How does a small protein grip a surface where positively charged arginines sit beside oily side chains and exposed backbone? Each kind of group asks for a different partner, and every polar group that gets covered must give up some of its water. This is the problem posed by the target here, an HTH merR-type domain-containing protein from Actinomycetes.

Target sequence: MTEKQQAARSARGVYGISVAAELSGIGPQTLRLYERWGLVNPSRTAGGTRRYSDDDIEQLRRITELVEQGINLAGIVQILDLQDKNSRLESDNAELELRNAALEAEQPRQGGPSRPRRSSRA

The binder is a 63-residue miniprotein that faces the target with two helices and the loop between them.

Starting sequence: GKITKRQRREIADAFEDWQDEQEDKVVGNGNADMSALRAADKKLTKIEKVFMKELDKYEVIPD

In silico complex, binder last:
Amino acid sequence: MTEKQQAARSARGVYGISVAAELSGIGPQTLRLYERWGLVNPSRTAGGTRRYSDDDIEQLRRITELVEQGINLAGIVQILDLQDKNSRLESDNAELELRNAALEAEQPRQGGPSRPRRSSRA
Amino acid sequence: GKITKRQRREIADAFEDWQDEQEDKVVGNGNADMSALRAADKKLTKIEKVFMKELDKYEVIPD
């Protein structure tokens, strides 16, 4: 199974709220509360029924770890938001580094023997 | 008695909305102690079990 196939499966919503509650150890009413606060975003069926993915269960475990540290809901929101922002900045930096390397590779050097063809990968 | 599938869903949705209101009162702006949230969840879950047991006494018919 490729990483792409595993990532797609882990993001697929498969668990109803009662099963998600058992898997996470978080009560169903609290799962709905977390959704209202934007801490988890389960998918919905056509009929409006919540479906939690394996990724959602892992996010709920992260939340539980923060709860066990004594952090209240408002603090958890801020911590997760900062973690998300940090992850995006890390991804942006990696992308910019790749673009800079690609741009440097596209700048042909002049001088010496003629090159029959200068390849540019853009 | 008898209820349609739609009627049963409407009744269950109204109960869910009531539960959400009760829990939101406990959480407020998010500064509430998480132990109070767990206690409220446990209480509301017990009430939900009784409610669903009573609702399940109705025969469900097609819409």

All structures and effects here are computed, not measured, with each effect drawn from a comparison of predicted interfaces. Every candidate is made from the best design so far and judged against it.

What does E16V, in the binder's first helix, do?

Predicted affinity falls sharply, so E16 stays. The glutamate lies against target R32 and forms salt bridges with both R32 and R50. Valine is short and uncharged, and with it the binder has no reliable placement. Losing the charge pairing is the likely cause.

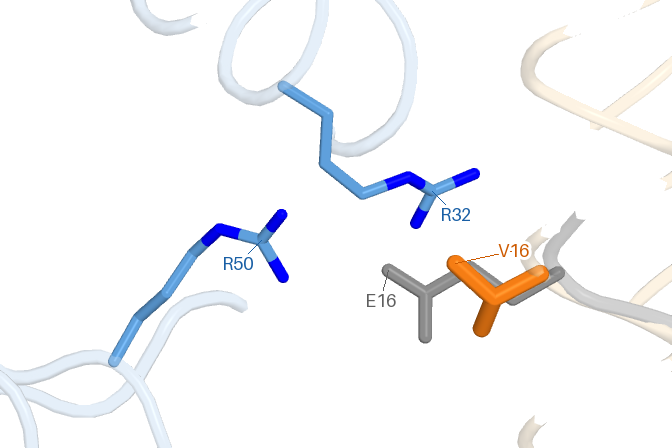
E16V laid onto the earlier pose, with the old side chain in gray, the new one in orange and target R32 and R50 in blue. Only one of the repeated predictions is pictured each time, with dashes for its possible hydrogen bonds; the description keeps to bonds found in a majority of the models.

How does Q7E, earlier in the same helix, fare?

It leaves predicted affinity about where it was and is not kept. Neither side chain makes a lasting contact with the target, so the added charge apparently finds no partner. Binder E23 stops resting on target L33, at no evident cost.

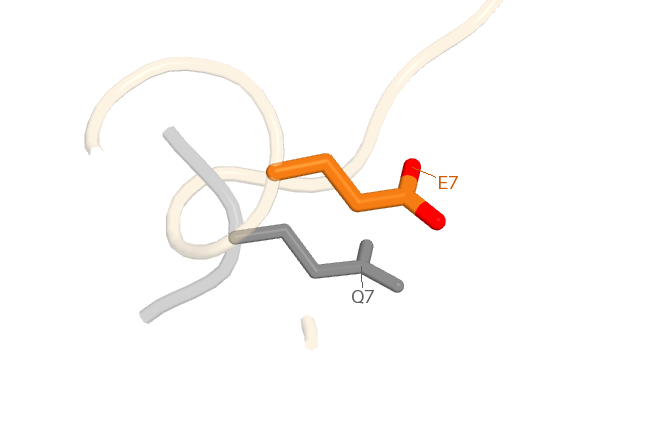
Q7E, with no target residue near enough to draw.

What happens with D41W in the second helix?

This swap is predicted to destabilize the complex severely and is dropped. Binder D41 nestles against target G27 and Q29 and hydrogen-bonds to T30, including its backbone. A target helix begins here, and the free backbone NH groups at such a spot suit a small, negative side chain. Bulky tryptophan cannot play that part, and no dependable complex emerges.

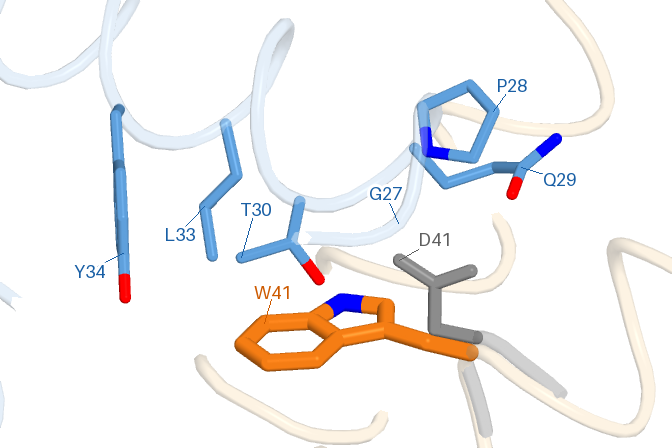
D41W on the earlier pose, beside target G27, P28, Q29, T30, L33 and Y34.

And L37I, one turn away?

Predicted affinity rises, making this the best design so far. Isoleucine leans on target L33 just as leucine does. Nearby, binder D41 gains a hydrogen bond to the backbone of target Q29, while binder T45 loses its bond to Q29. The different branching may let the helix settle more favorably while preserving the hydrophobic contact.

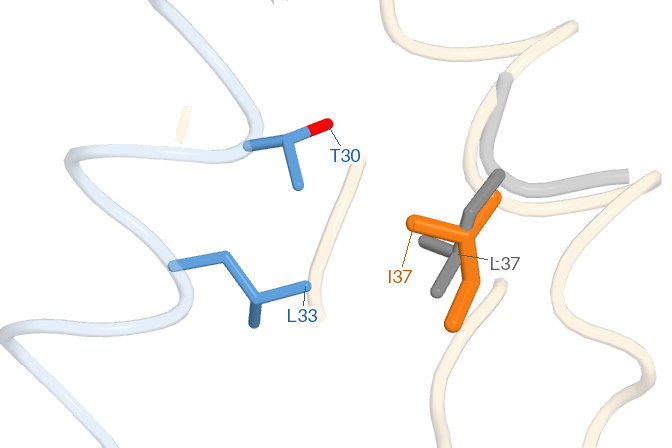
L37I with target T30 and L33.

Does N29S, in the binder's loop, make a difference?

Predicted affinity is essentially unchanged, and N29 remains. Both small polar side chains only graze target W37 and A74, so there seems to be little to gain or lose between them.

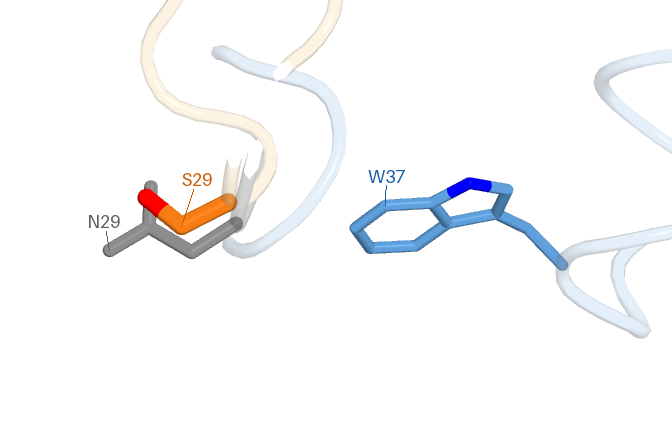
N29S with target W37.

What comes of M34D, at the start of the second helix?

A large fall in predicted affinity rules this candidate out. Methionine reaches a mostly hydrophobic patch formed by target Y34, V67, N72 and L73. With aspartate, the binder's position becomes uncertain, probably because a short, charged group neither fills that space nor sheds its water cheaply.

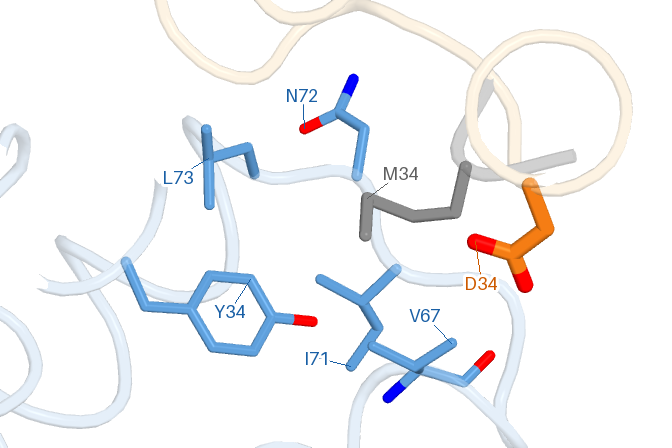
M34D on the earlier pose, with target Y34, V67, I71, N72 and L73.

How does the complex respond to D20H in the first helix?

The swap is predicted to destabilize it strongly, and D20 is retained. The aspartate forms salt bridges with target R32 and R36 and also lies against R36. Histidine is larger and mostly neutral, a poor substitute between arginines, which may be why the candidate cannot be docked with confidence.

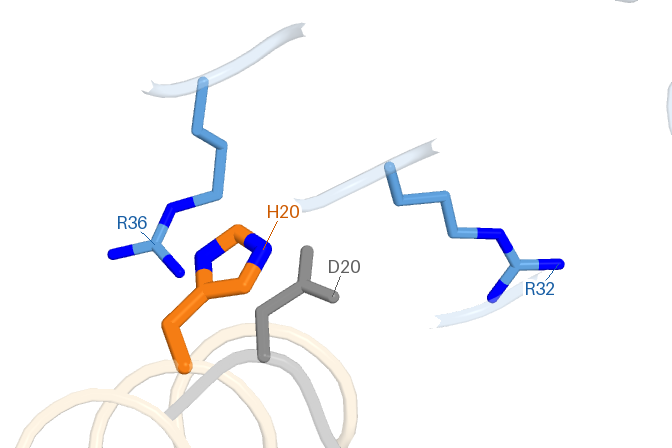
D20H with target R32 and R36.

What about a small polar residue at binder position 41, with D41T?

Predicted affinity falls steeply, and the swap is set aside. In the best design so far, D41 hydrogen-bonds to the backbone of both target Q29 and T30. The threonine candidate has no trustworthy binding mode, which suggests that a neutral hydroxyl cannot stand in for the carboxylate, even at a similar size.

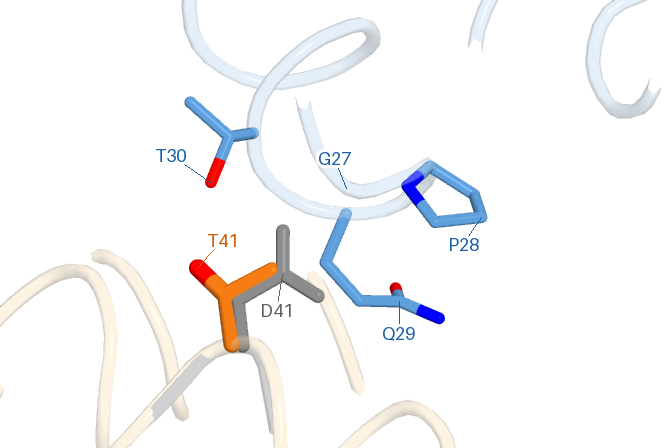
D41T on the earlier pose, with target G27, P28, Q29 and T30.

How does the hydrophobic D41L compare?

It is predicted to destabilize the complex greatly and is discarded. Leucine branches much as aspartate does, but its side chain cannot accept hydrogen bonds from the target backbone. No firm placement is found, so shape alone appears insufficient.

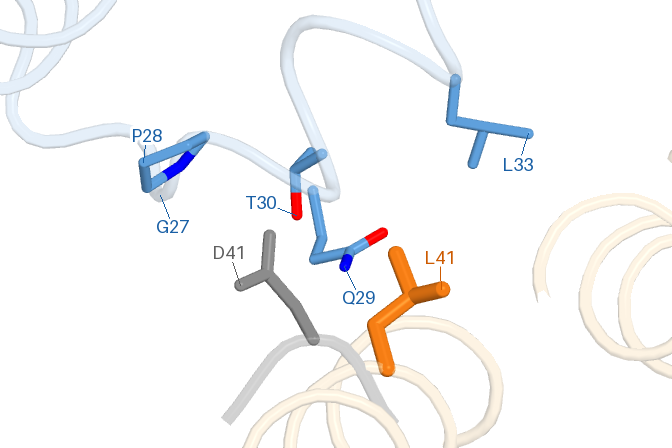
D41L with target G27, P28, Q29, T30 and L33.

What if the charge is reversed, with D41K?

Again predicted affinity falls far, and aspartate stays. Lysine would bring a positive charge to the positive end of the target helix, without replacing the bonds to its backbone. That mismatch plausibly explains why the modelled complex is unreliable.

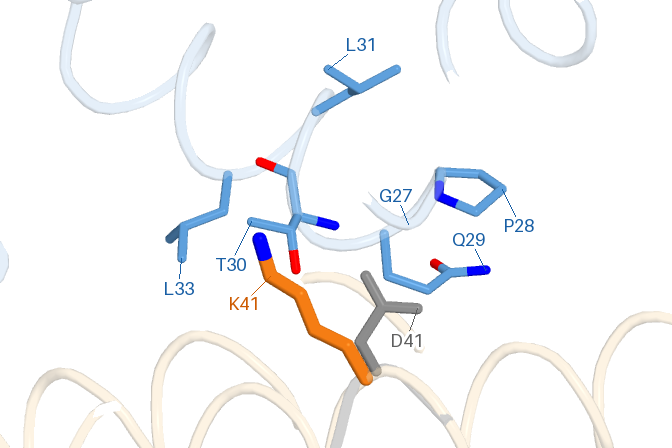
D41K on the earlier pose, with target G27, P28, Q29, T30, L31 and L33.

What do E23D and D41P do together?

The pair is predicted to destabilize the complex heavily, and neither is kept. Binder E23 lies across target Q29 and L33 and now forms a salt bridge with R36. Aspartate shortens that reach, while proline removes the carboxylate at position 41 and may distort the second helix. The binder has no clear placement, and the blame cannot be divided, though the other D41 swaps make proline a suspect.

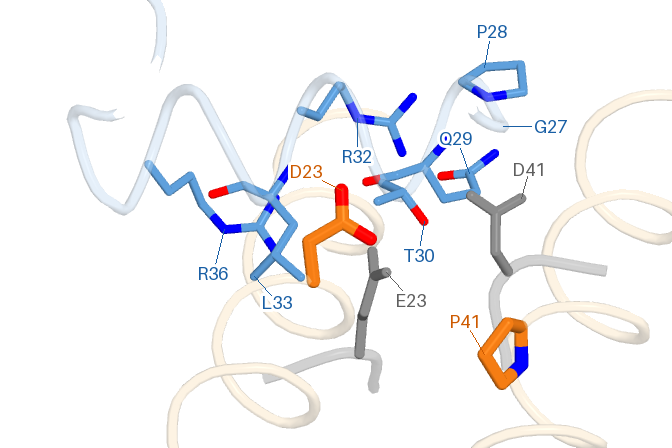
E23D and D41P on the earlier pose, with target G27, P28, Q29, T30, R32, L33 and R36.

Where does E48V, farther along the second helix, lead?

Predicted affinity falls, so E48 remains. The glutamate hydrogen-bonds to target Q29, which valine merely brushes. Binder Q19 picks up a bond to Q29, but binder E16 loses its salt bridge with target R50. The new bond seemingly fails to repay these losses.

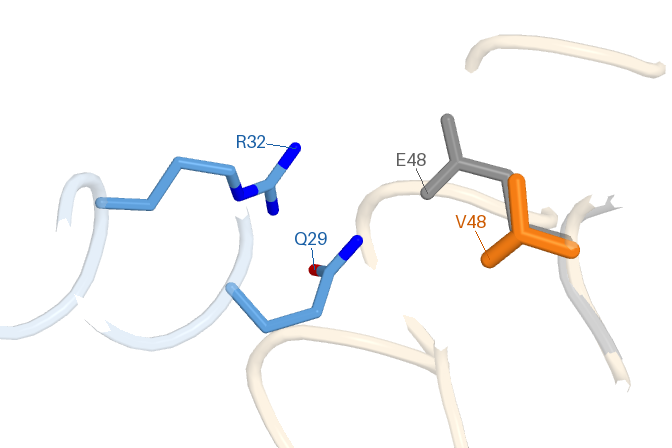
E48V with target Q29 and R32.

What is the effect of N31L in the loop?

Predicted affinity holds level, and the swap is not carried forward. This position hydrogen-bonds to target N72 through its backbone, which leucine can do as well. Binder D41 loses its bond to the backbone of target Q29 with no visible penalty.

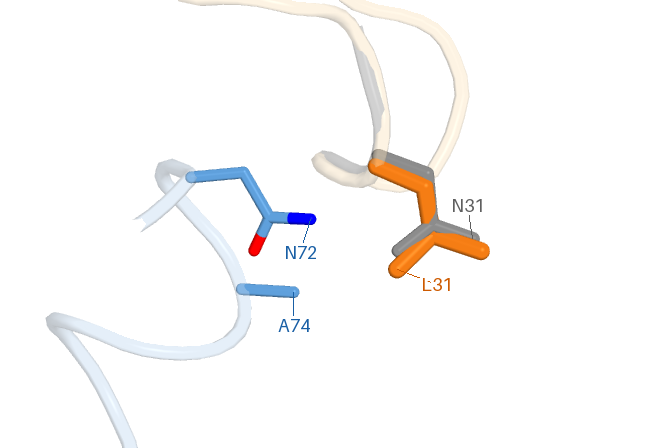
N31L with target N72 and A74.

And D33P, where the loop meets the second helix?

It is predicted to stabilize the complex and joins L37I in the best design so far. The contacts do not explain this: neither residue steadily touches the target, and binder D41 loses its bond to the backbone of target Q29. Proline may stiffen the turn into the helix in a useful shape.

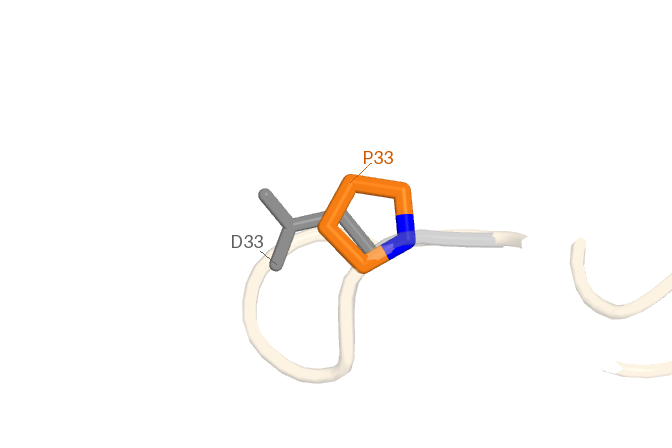
D33P, with no target residue within drawing range.

What follows when E23Q removes a charge from the first helix?

Predicted affinity hardly moves, and the swap is not adopted. Glutamine still rests on target Q29 and L33, trades the salt bridge with R36 for a hydrogen bond, and adds a bond to the Q29 backbone. A negative charge therefore seems dispensable here.

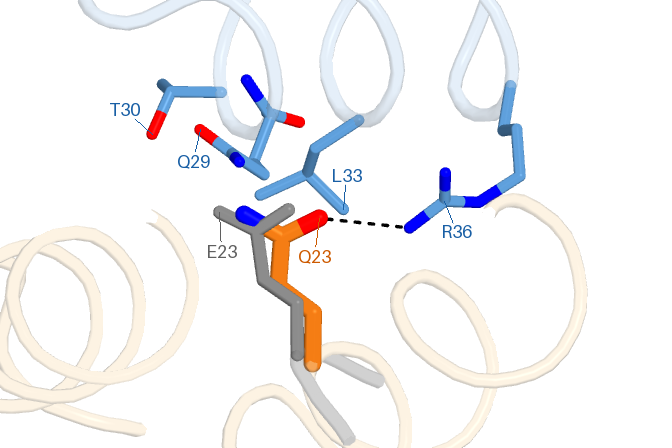
E23Q with target Q29, T30, L33 and R36.

How do E23M and T45S, one in each helix, fare as a pair?

Predicted affinity rises sharply, and both enter the best design so far. Methionine gives up the salt bridge with target R36 but still lies across Q29 and L33, where a flexible nonpolar chain may suit the leucine better. Binder T45, which by now bonds to target Q29 again, becomes a serine that scarcely reaches it, and binder D41 regains its bond to the Q29 backbone. Neither swap is tested alone, so the gain belongs to the pair.

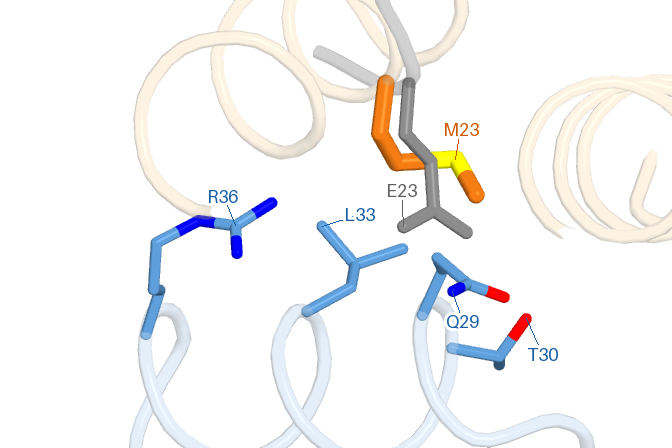
E23M with target Q29, T30, L33 and R36.

What does G30Q do to the binder's loop?

The swap is predicted to destabilize the complex, and glycine stays. The backbone of G30 hydrogen-bonds to that of target L73 and A74, whereas glutamine holds no steady contact. Glycine can adopt backbone angles that are awkward for other residues, and the loop probably needs them to make these bonds.

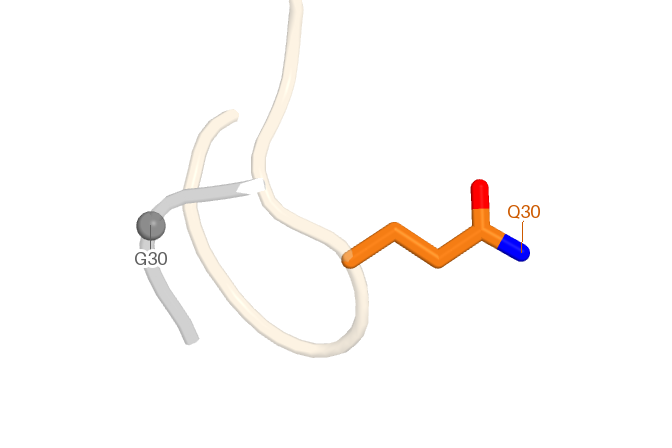
G30Q with the old binder laid onto the new pose and no target residue close enough to show.

What results from M34I and A36K together in the second helix?

Predicted affinity falls, and both are left behind. At this stage binder M34 touches target Y34 and V67, while isoleucine reaches only V67. Binder position 36 has no consistent contact before or after. The shorter reach of isoleucine is a plausible cause, but an effect of the lysine cannot be excluded.

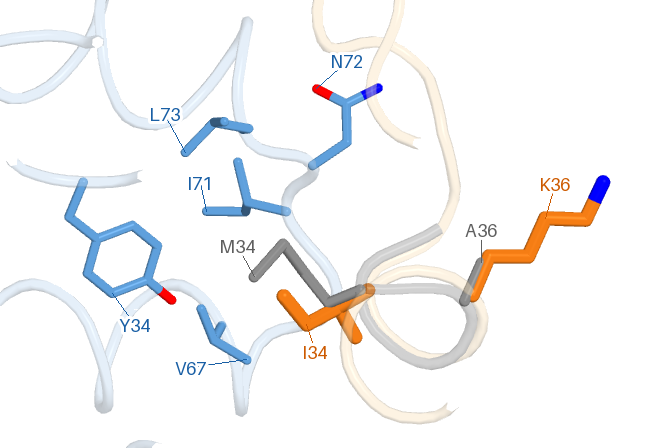
M34I and A36K with target Y34, V67, I71, N72 and L73.

Which design comes out best overall?

It is the one carrying L37I, D33P, E23M and T45S. Its interface is modelled with confidence, and its predicted affinity is far above that of the starting design.

Final sequence: GKITKRQRREIADAFEDWQDEQMDKVVGNGNAPMSAIRAADKKLSKIEKVFMKELDKYEVIPD

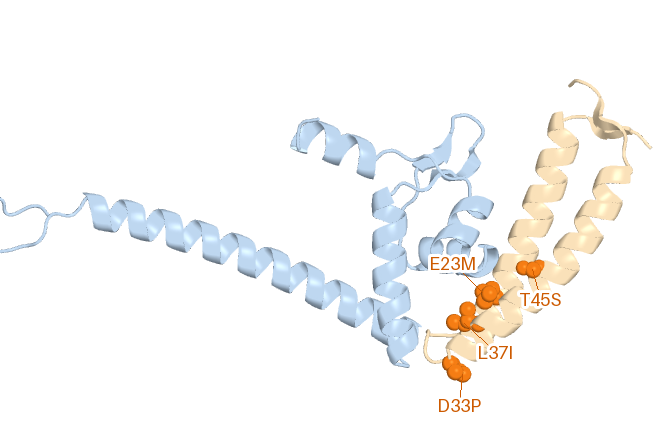
The whole final complex, with the target in pale blue, the binder in pale orange and the side chains that differ from the start as orange spheres.

What does this target want from a binder?

The predictions favor acidic side chains at binder positions 16 and 20, facing target R32, R36 and R50, and an aspartate at 41 to meet the start of the helix at target Q29 and T30. They also favor a long hydrophobic residue at 34, glycine at 30 for backbone pairing, and a hydrogen-bonding side chain such as glutamate at 48. Against target L33 they prefer isoleucine at 37 and methionine at 23, the latter tested only alongside serine at 45. Proline at 33 helps without steady contact.

The same predictions argue against removing the charge at 16 or 20, putting aspartate into the hydrophobic patch at 34, or placing glutamine at 30 or valine at 48. Their most repeated warning concerns binder D41, where aromatic, aliphatic, small polar and positive replacements all bring a steep fall in predicted affinity.